Designing a minibinder against a Bdellovibrionales NUDIX protein

A loop phenylalanine stands out at this site on the target, a NUDIX domain-containing protein from Bdellovibrionales, where it meets both the first and second helices of a 91-residue minibinder. Other nonpolar side chains lie nearby, along with glutamines and charged residues.

Target sequence: MKSKDKYRRGVCGIFLAQDGLVLLGERQGQAGQWQFPQGGMEDGETIVEALHREMDEEVGIRKITILRQTEEWIAYNFPEGLFKKTHFIGQQHIYFVLDGSKIVAESIKERDEFARFAWFTPQQAYDRIVHWKKAAYLEALGLLGFPIKA

Starting binder sequence: NMEEILLVLLDLDPDSEEFREAVLELVASGELEAFLAAVKGQSDANQARIFYGMGEIGKNNPELRREMMAFMERNYSKEKQKRLYEIYRNR

Co-folded model of the target and the binder:
Amino acid sequence: MKSKDKYRRGVCGIFLAQDGLVLLGERQGQAGQWQFPQGGMEDGETIVEALHREMDEEVGIRKITILRQTEEWIAYNFPEGLFKKTHFIGQQHIYFVLDGSKIVAESIKERDEFARFAWFTPQQAYDRIVHWKKAAYLEALGLLGFPIKA
Amino acid sequence: NMEEILLVLLDLDPDSEEFREAVLELVASGELEAFLAAVKGQSDANQARIFYGMGEIGKNNPELRREMMAFMERNYSKEKQKRLYEIYRNR
């Protein structure tokens, strides 16, 4: 076995507005599929470098102010049986809460990954995320102090 | 199912080893054409992203390259092929 990392490492950004709303992007070509901006780490990057790169790429935001983060990696498995020969079985992320108080979601241009952006409650983020990411969202949002229920 | 495979591949960096492994499994299992049909239903940006990643793999994988080219000739106009290439070039 060559690789020990069965969960691809990445970062997830939660832009927080002053009214407690969080920023979600609607995935291109997947109407109704809203999620936090996220992306994988590249070789040689620190976690914070990956965060800056991913938020620029996914949201177009270069000025990042980190308010808090999860201390542990939070993992999820991809649906069972999708891949039989790959070494990976899922993804794991550090979740960052970022200052979103200056963001106008309607002004964010269409991106490669996201067709548009909007503000949601933390509960709506959990309710809308694809089923195999729900447990990870519940854990991350709970650890970060957001009001949500399973 | 092919929709879930597509969502996973769209989450992966097209330059990643994870993406490469997933694509090569689709080739080996004979499922590449079904996957490409699912890709065809996506936005131009998502199609360009997937084709960029698969094109890089195809530089050293003739079977993948042949299947992709055949699928594109059957299912894409020359104008659409140029549009997707331009999105990829300007990435």

Every structure and every effect on binding described here is computed, with nothing measured in a laboratory. Each design is made from the baseline, meaning the best design so far, and is compared with it. All substitutions are in the binder.

Q: What does E to L at position 18, in helix 2, do?

A: It gives a predicted loss. The binder's E18 rests against target R8 and F88, and with leucine the complex cannot be modelled reliably. Leucine could suit an aromatic neighbor, but it offers no charge to complement the arginine, which may be the cost. The starting design remains the baseline.

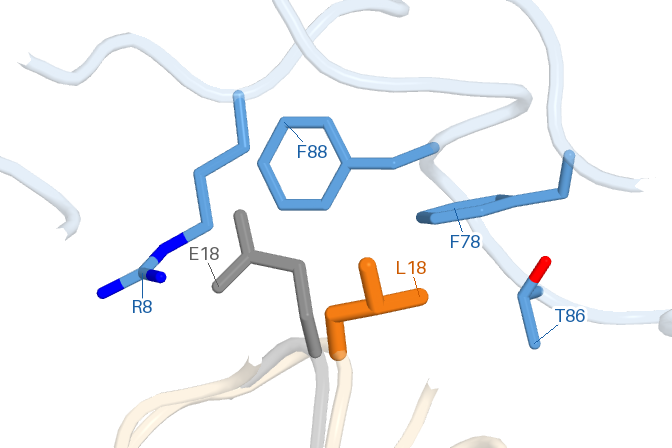
E to L at binder position 18, with the old side chain gray, the new one orange and target R8, F78, T86 and F88 blue. Only one of the repeated predictions is pictured each time, with dashes for its possible hydrogen bonds; the text goes by what most predictions agree on, which may be fewer bonds.

Q: What about E to L at position 3, E to I at position 18 and E to K at position 25?

A: Together they cause a large predicted loss and are dropped. In the baseline, binder E3 in helix 1 only grazes target Q30. In helix 2, E18 meets target R8 and F88, while E25 lies against target F83 and K84 and hydrogen bonds to the backbone of K84 and K85. Lysine would bring positive charge toward those target lysines, but the variant has no dependable placement, and no single substitution can be blamed.

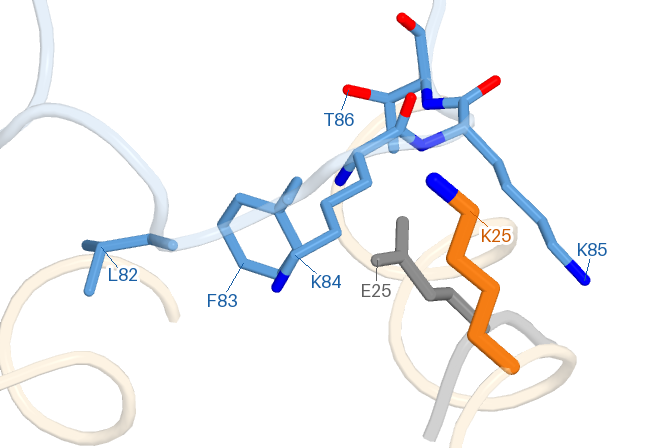
E to K at position 25, overlaid on the earlier design's pose beside target F83, K84 and K85.

Q: How does A to N at position 45, in helix 4, fare?

A: Predicted binding is essentially unchanged. Alanine just brushes target D112, whereas asparagine reaches target Q28 and hydrogen bonds to target E110. The new bond may only repay the cost of taking polar groups out of water. The baseline keeps alanine.

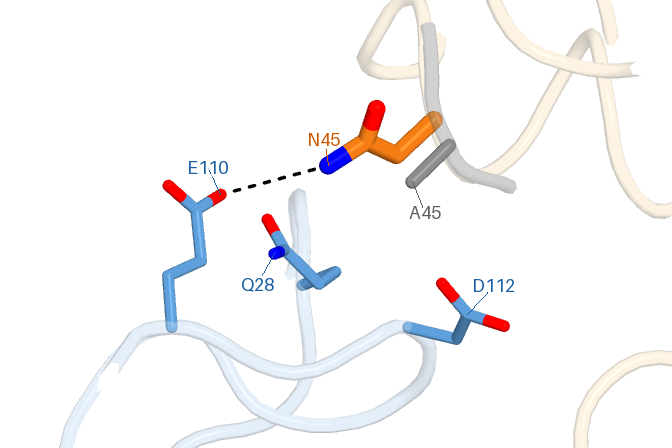
A to N at position 45, with target Q28, E110 and D112.

Q: What happens with E to F at position 4, E to M at position 21 and R to M at position 49?

A: The predicted loss is large, so none is kept. Binder E4 in helix 1 touches target P79, L82 and W132 and hydrogen bonds to H131. Binder E21 in helix 2 meets target T86 and H87, bonding to the latter's backbone, and binder R49 in helix 4 forms a salt bridge with target E113. The nonpolar replacements are poorly suited to such bonds, a plausible cause, although the variant's position on the target is too uncertain to tell.

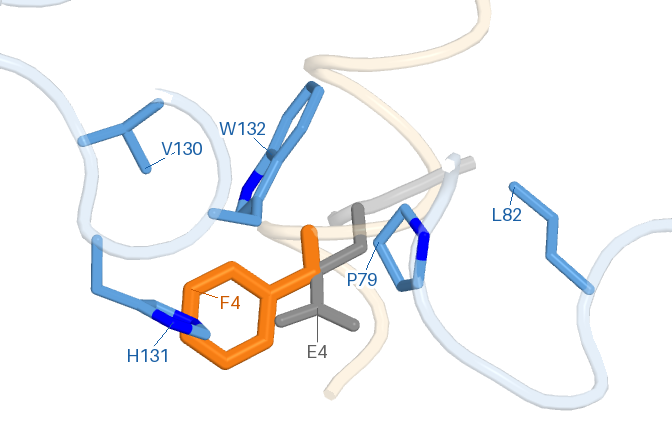
E to F at position 4, with target P79, L82, H131 and W132.

Q: What follows from N to V at position 46, in helix 4?

A: A predicted gain follows, and V46 joins the baseline. Asparagine touches target Q28 and hydrogen bonds to its backbone; valine keeps the contact without the bond. In helix 1, binder L7 now leans on target R27, and binder D11 adds a hydrogen bond to target Q35 and a backbone-mediated one with Q38. The benefit may therefore come from a small reseating of the binder.

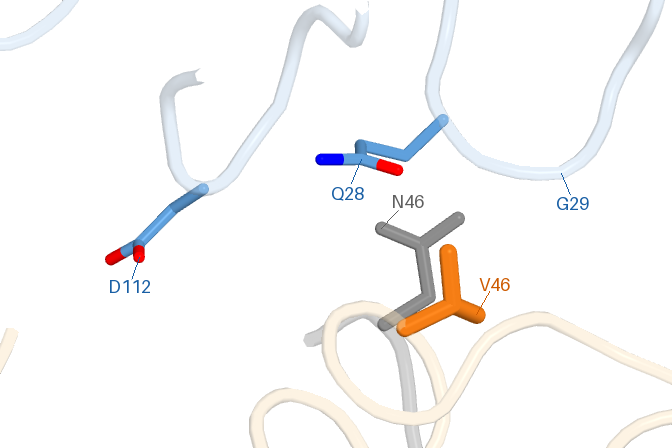
N to V at position 46, with target Q28, G29 and D112.

Q: How do E to I at position 4, E to F at position 18 and E to M at position 25 combine?

A: They produce a large predicted loss and are discarded. Binder I4 retains its neighbors, and F18 adds target Y7. Binder M25, however, keeps only target F83, giving up the hydrogen bonds to the K84 and K85 backbone. Binder D13 also loses a salt bridge with target R8. The missing polar interactions may outweigh the extra packing, though the individual effects cannot be separated.

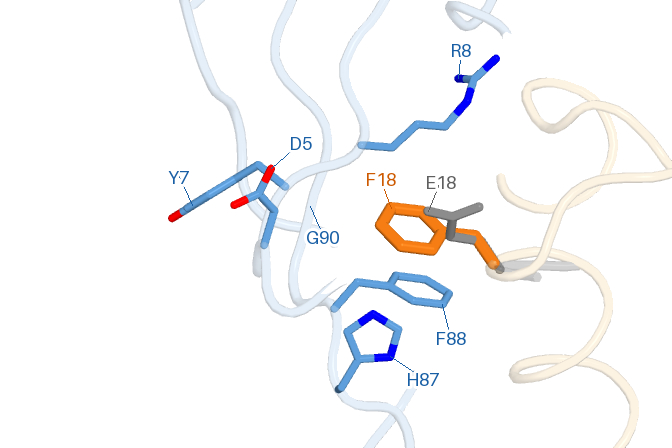
E to F at position 18, with target Y7, R8, H87 and F88.

Q: What does E to S at position 25 bring?

A: It brings a predicted gain, and S25 is carried forward. Serine preserves the hydrogen bonds to the backbone of target K84 and K85 and still touches F83. Binder L26 now reaches target F83 too, and binder R49 adds a salt bridge with target D112. A shorter side chain that makes the same bonds may let helix 2 settle closer to the target loop.

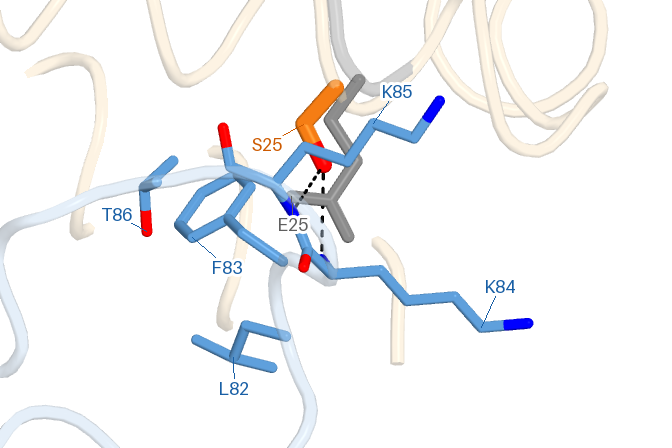
E to S at position 25, with target F83, K84 and K85.

Q: And V to A at position 8, in helix 1?

A: The result is a predicted loss, so valine stays. Both side chains contact target F78 and F83, but alanine probably fills the space beside these rings less well. Binder S25 and L26 also slip off target F83, and binder E4 off target P79. New hydrogen bonds to target H131 and Y76 apparently do not compensate.

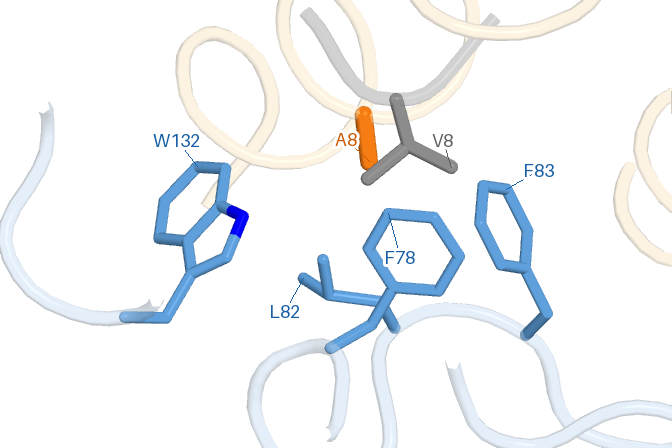
V to A at position 8, with target F78, L82, F83 and W132.

Q: What comes of L to M at position 12, A to E at position 28 and A to E at position 37?

A: This design earns a predicted gain, and all three enter the baseline. Position 12, in a binder loop, trades contact with target R8 for F78, a natural partner for flexible, nonpolar methionine. Binder E18 now forms a salt bridge with target R8, and binder V8 reaches target W132. Binder E28 in helix 2 only skims target K85, where alanine rests against it, and position 37 in helix 3 has no lasting contact either way. The contacts suggest a role for M12, but it is not tested alone.

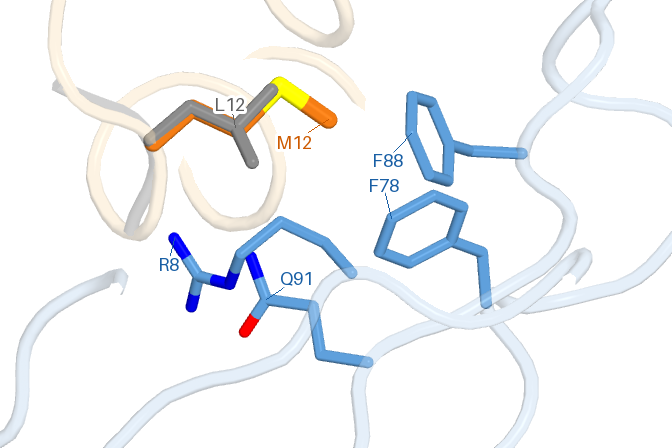
L to M at position 12, with target R8, F78, F88 and Q91.

Q: How does I to L at position 5, in helix 1, compare?

A: It shows a predicted loss, and isoleucine remains. Either isomer sits against target L82 and F83. With leucine, binder L9 gains target F83, but binder L26 loses it and binder E4 leaves target L82. Side-chain shape seems to matter here, perhaps by setting how the neighbors fit.

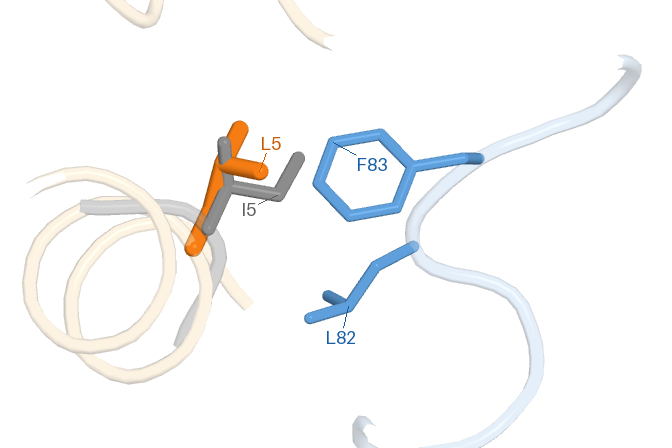
I to L at position 5, with target L82 and F83.

Q: What is the effect of E to L at position 4?

A: There is a predicted loss, so glutamate is retained. Leucine touches the same target P79, L82 and W132, finding no new partner. Elsewhere, binder L26 parts from target F83, and binder D13 approaches the similarly charged target E54. These shifts may contribute, but the local contacts do not explain the result.

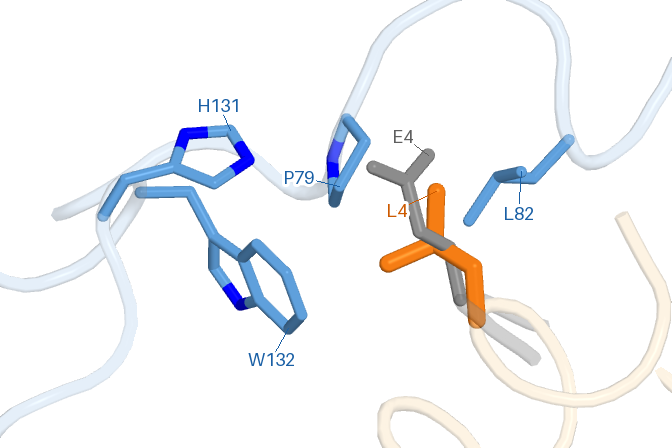
E to L at position 4, with target P79, L82, H131 and W132.

Q: What about E to Q at position 28?

A: Predicted binding holds about level, and the baseline keeps E28. Glutamine gives up the faint contact with target K85, and binder L26 loses target F83. The charge at this peripheral position appears to matter little.

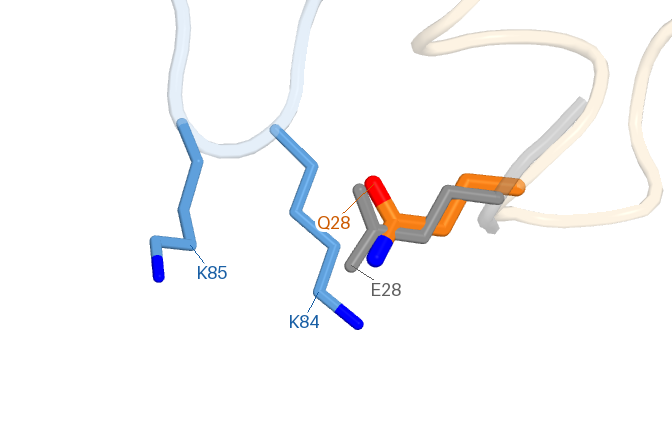
E to Q at position 28, with target K84 and K85.

Q: How does A to F at position 22, in helix 2, turn out?

A: It leads to a large predicted loss, and alanine stays. Alanine touches only target F83, while phenylalanine also reaches F78, T86 and F88. Yet binder D11 and E18 both lose hydrogen bonds with target Q91, and binder E4 leaves target P79. The ring probably acts as a wedge, gathering contacts of its own while disturbing the wider fit.

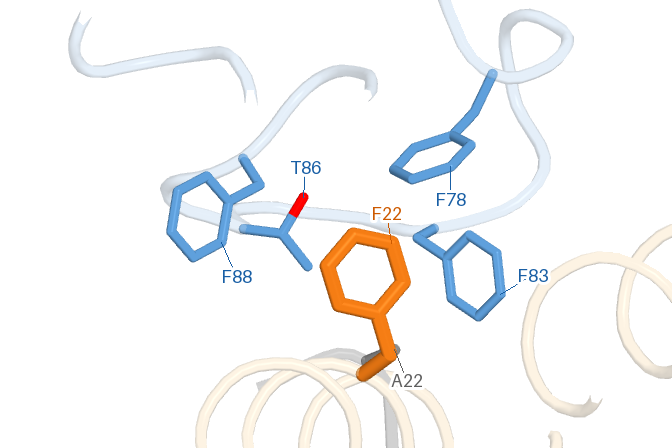
A to F at position 22, with target F78, F83, T86 and F88.

Q: What do E to L at position 4, V to A at position 8 and R to K at position 74 do together?

A: They yield a predicted loss and are set aside. Position 4 loses target P79, and position 8 loses target L82 and W132. Position 74 in helix 5 has no persistent contact before or after. Binder M12 gains target F83 and F88, seemingly too little to offset the thinner packing along helix 1. This agrees with the predicted losses for the first two substitutions on their own.

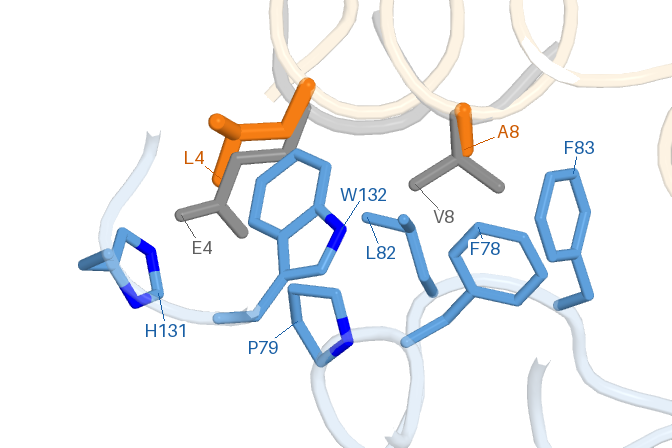
V to A at position 8 and E to L at position 4, with target F78, P79, L82, F83 and W132.

Q: Where does L to R at position 26, in helix 2, lead?

A: A large predicted loss results, so leucine is kept. Arginine still touches target F83 and adds a hydrogen bond to the L82 backbone, but binder D11 loses its backbone-mediated bonds with target Q38 and Q91. A long, charged side chain beside this nonpolar patch may be costly to accommodate and may shift the binder.

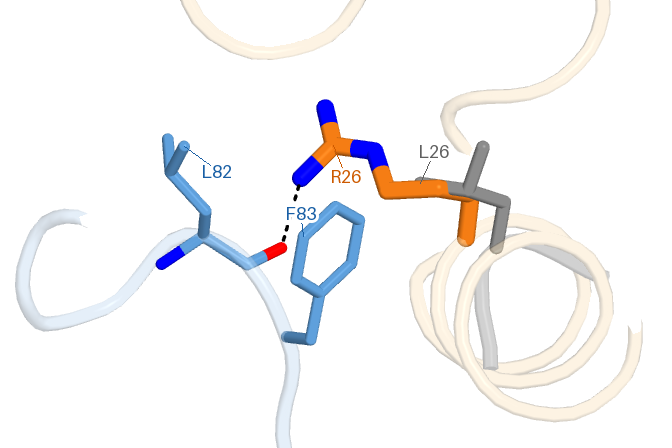
L to R at position 26, with target L82 and F83.

Q: What happens with L to Y at position 7, in helix 1?

A: The outcome is a predicted loss, and the baseline stands. Tyrosine keeps the contact with target W132 and the backbone hydrogen bond with R27. It leaves target Q30, lies against R27, Q33 and V130, and hydrogen bonds to Q35. Meanwhile binder D11 loses its bonds with target Q35 and Q38, and binder Q42 its bond to target Q30. Tyrosine seems to compete with the existing polar network.

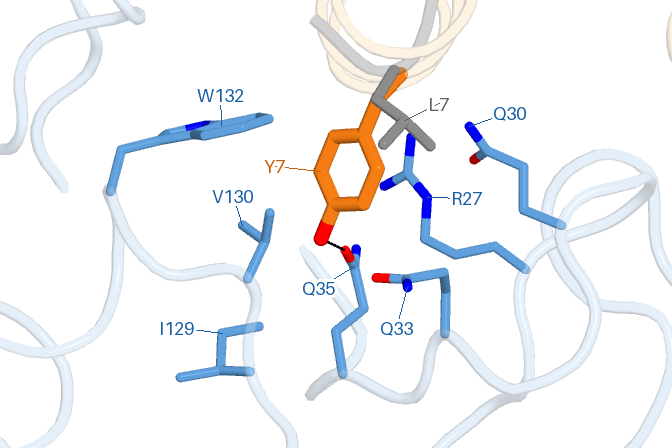
L to Y at position 7, with target R27, Q30, Q33, Q35, V130 and W132.

Q: How do E to W at position 17, R to Y at position 49 and R to N at position 91 fare?

A: They give a large predicted loss and are not adopted. In helix 2, binder E17 hardly reaches target F88, whereas tryptophan lies against K4, H87 and F88. However, the salt bridges from binder R49 to target D112 and E113 disappear, as does the contact of the binder's terminal R91 with D112. The bridge from binder E18 to target R8 goes too. Lost charge pairing is a likely cause, though no substitution is isolated.

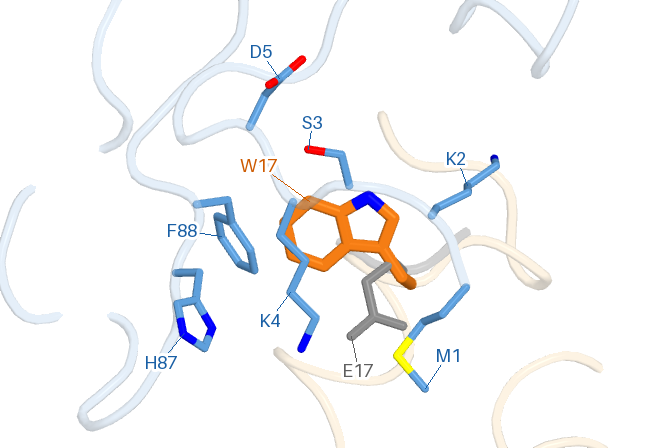
E to W at position 17, with target K4, H87 and F88.

Q: Which design is best overall?

A: The best combines N to V at position 46, E to S at position 25, L to M at position 12, and A to E at positions 28 and 37. It shows a large predicted gain over the start, and its interface is modelled with confidence.

Final binder sequence: NMEEILLVLLDMDPDSEEFREAVLSLVESGELEAFLEAVKGQSDAVQARIFYGMGEIGKNNPELRREMMAFMERNYSKEKQKRLYEIYRNR

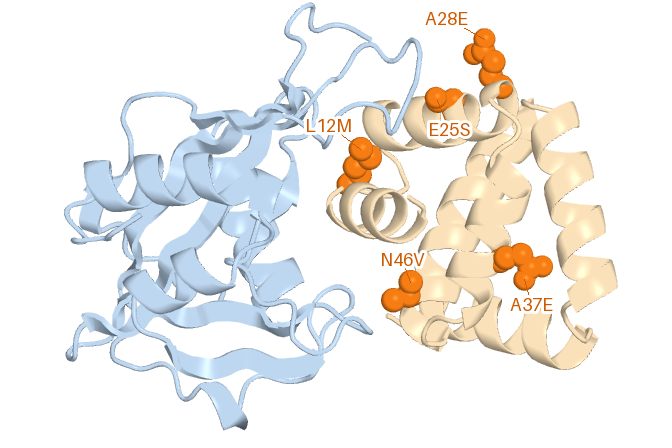
The final complex, with the target pale blue, the binder pale orange and the side chains that differ from the start as orange spheres.

Q: What does this target want from a binder?

A: The predictions favor a close nonpolar fit around target F83 and its neighbors F78, L82 and W132. The binder supplies this with branched I5 and V8, leucines at 7 and 26, methionine at 12 and a small alanine at 22. Position 25 does best with a short serine that bonds to the target loop's backbone, and valine is preferred to asparagine at 46.

Around that core, the predictions favor keeping polar partners: binder D11 with target R27, K133 and Q35, binder E18 with target R8 and Q91, binder E21 with the backbone of target H87 and F88, and binder R49 with target D112 and E113. They argue against nonpolar replacements for binder E4 and E18, shrinking position 8, changing the branching at 5, aromatic rings at 7 or 22, and arginine at 26. Extra contacts at one position tend to bring no predicted benefit when they displace bonds elsewhere.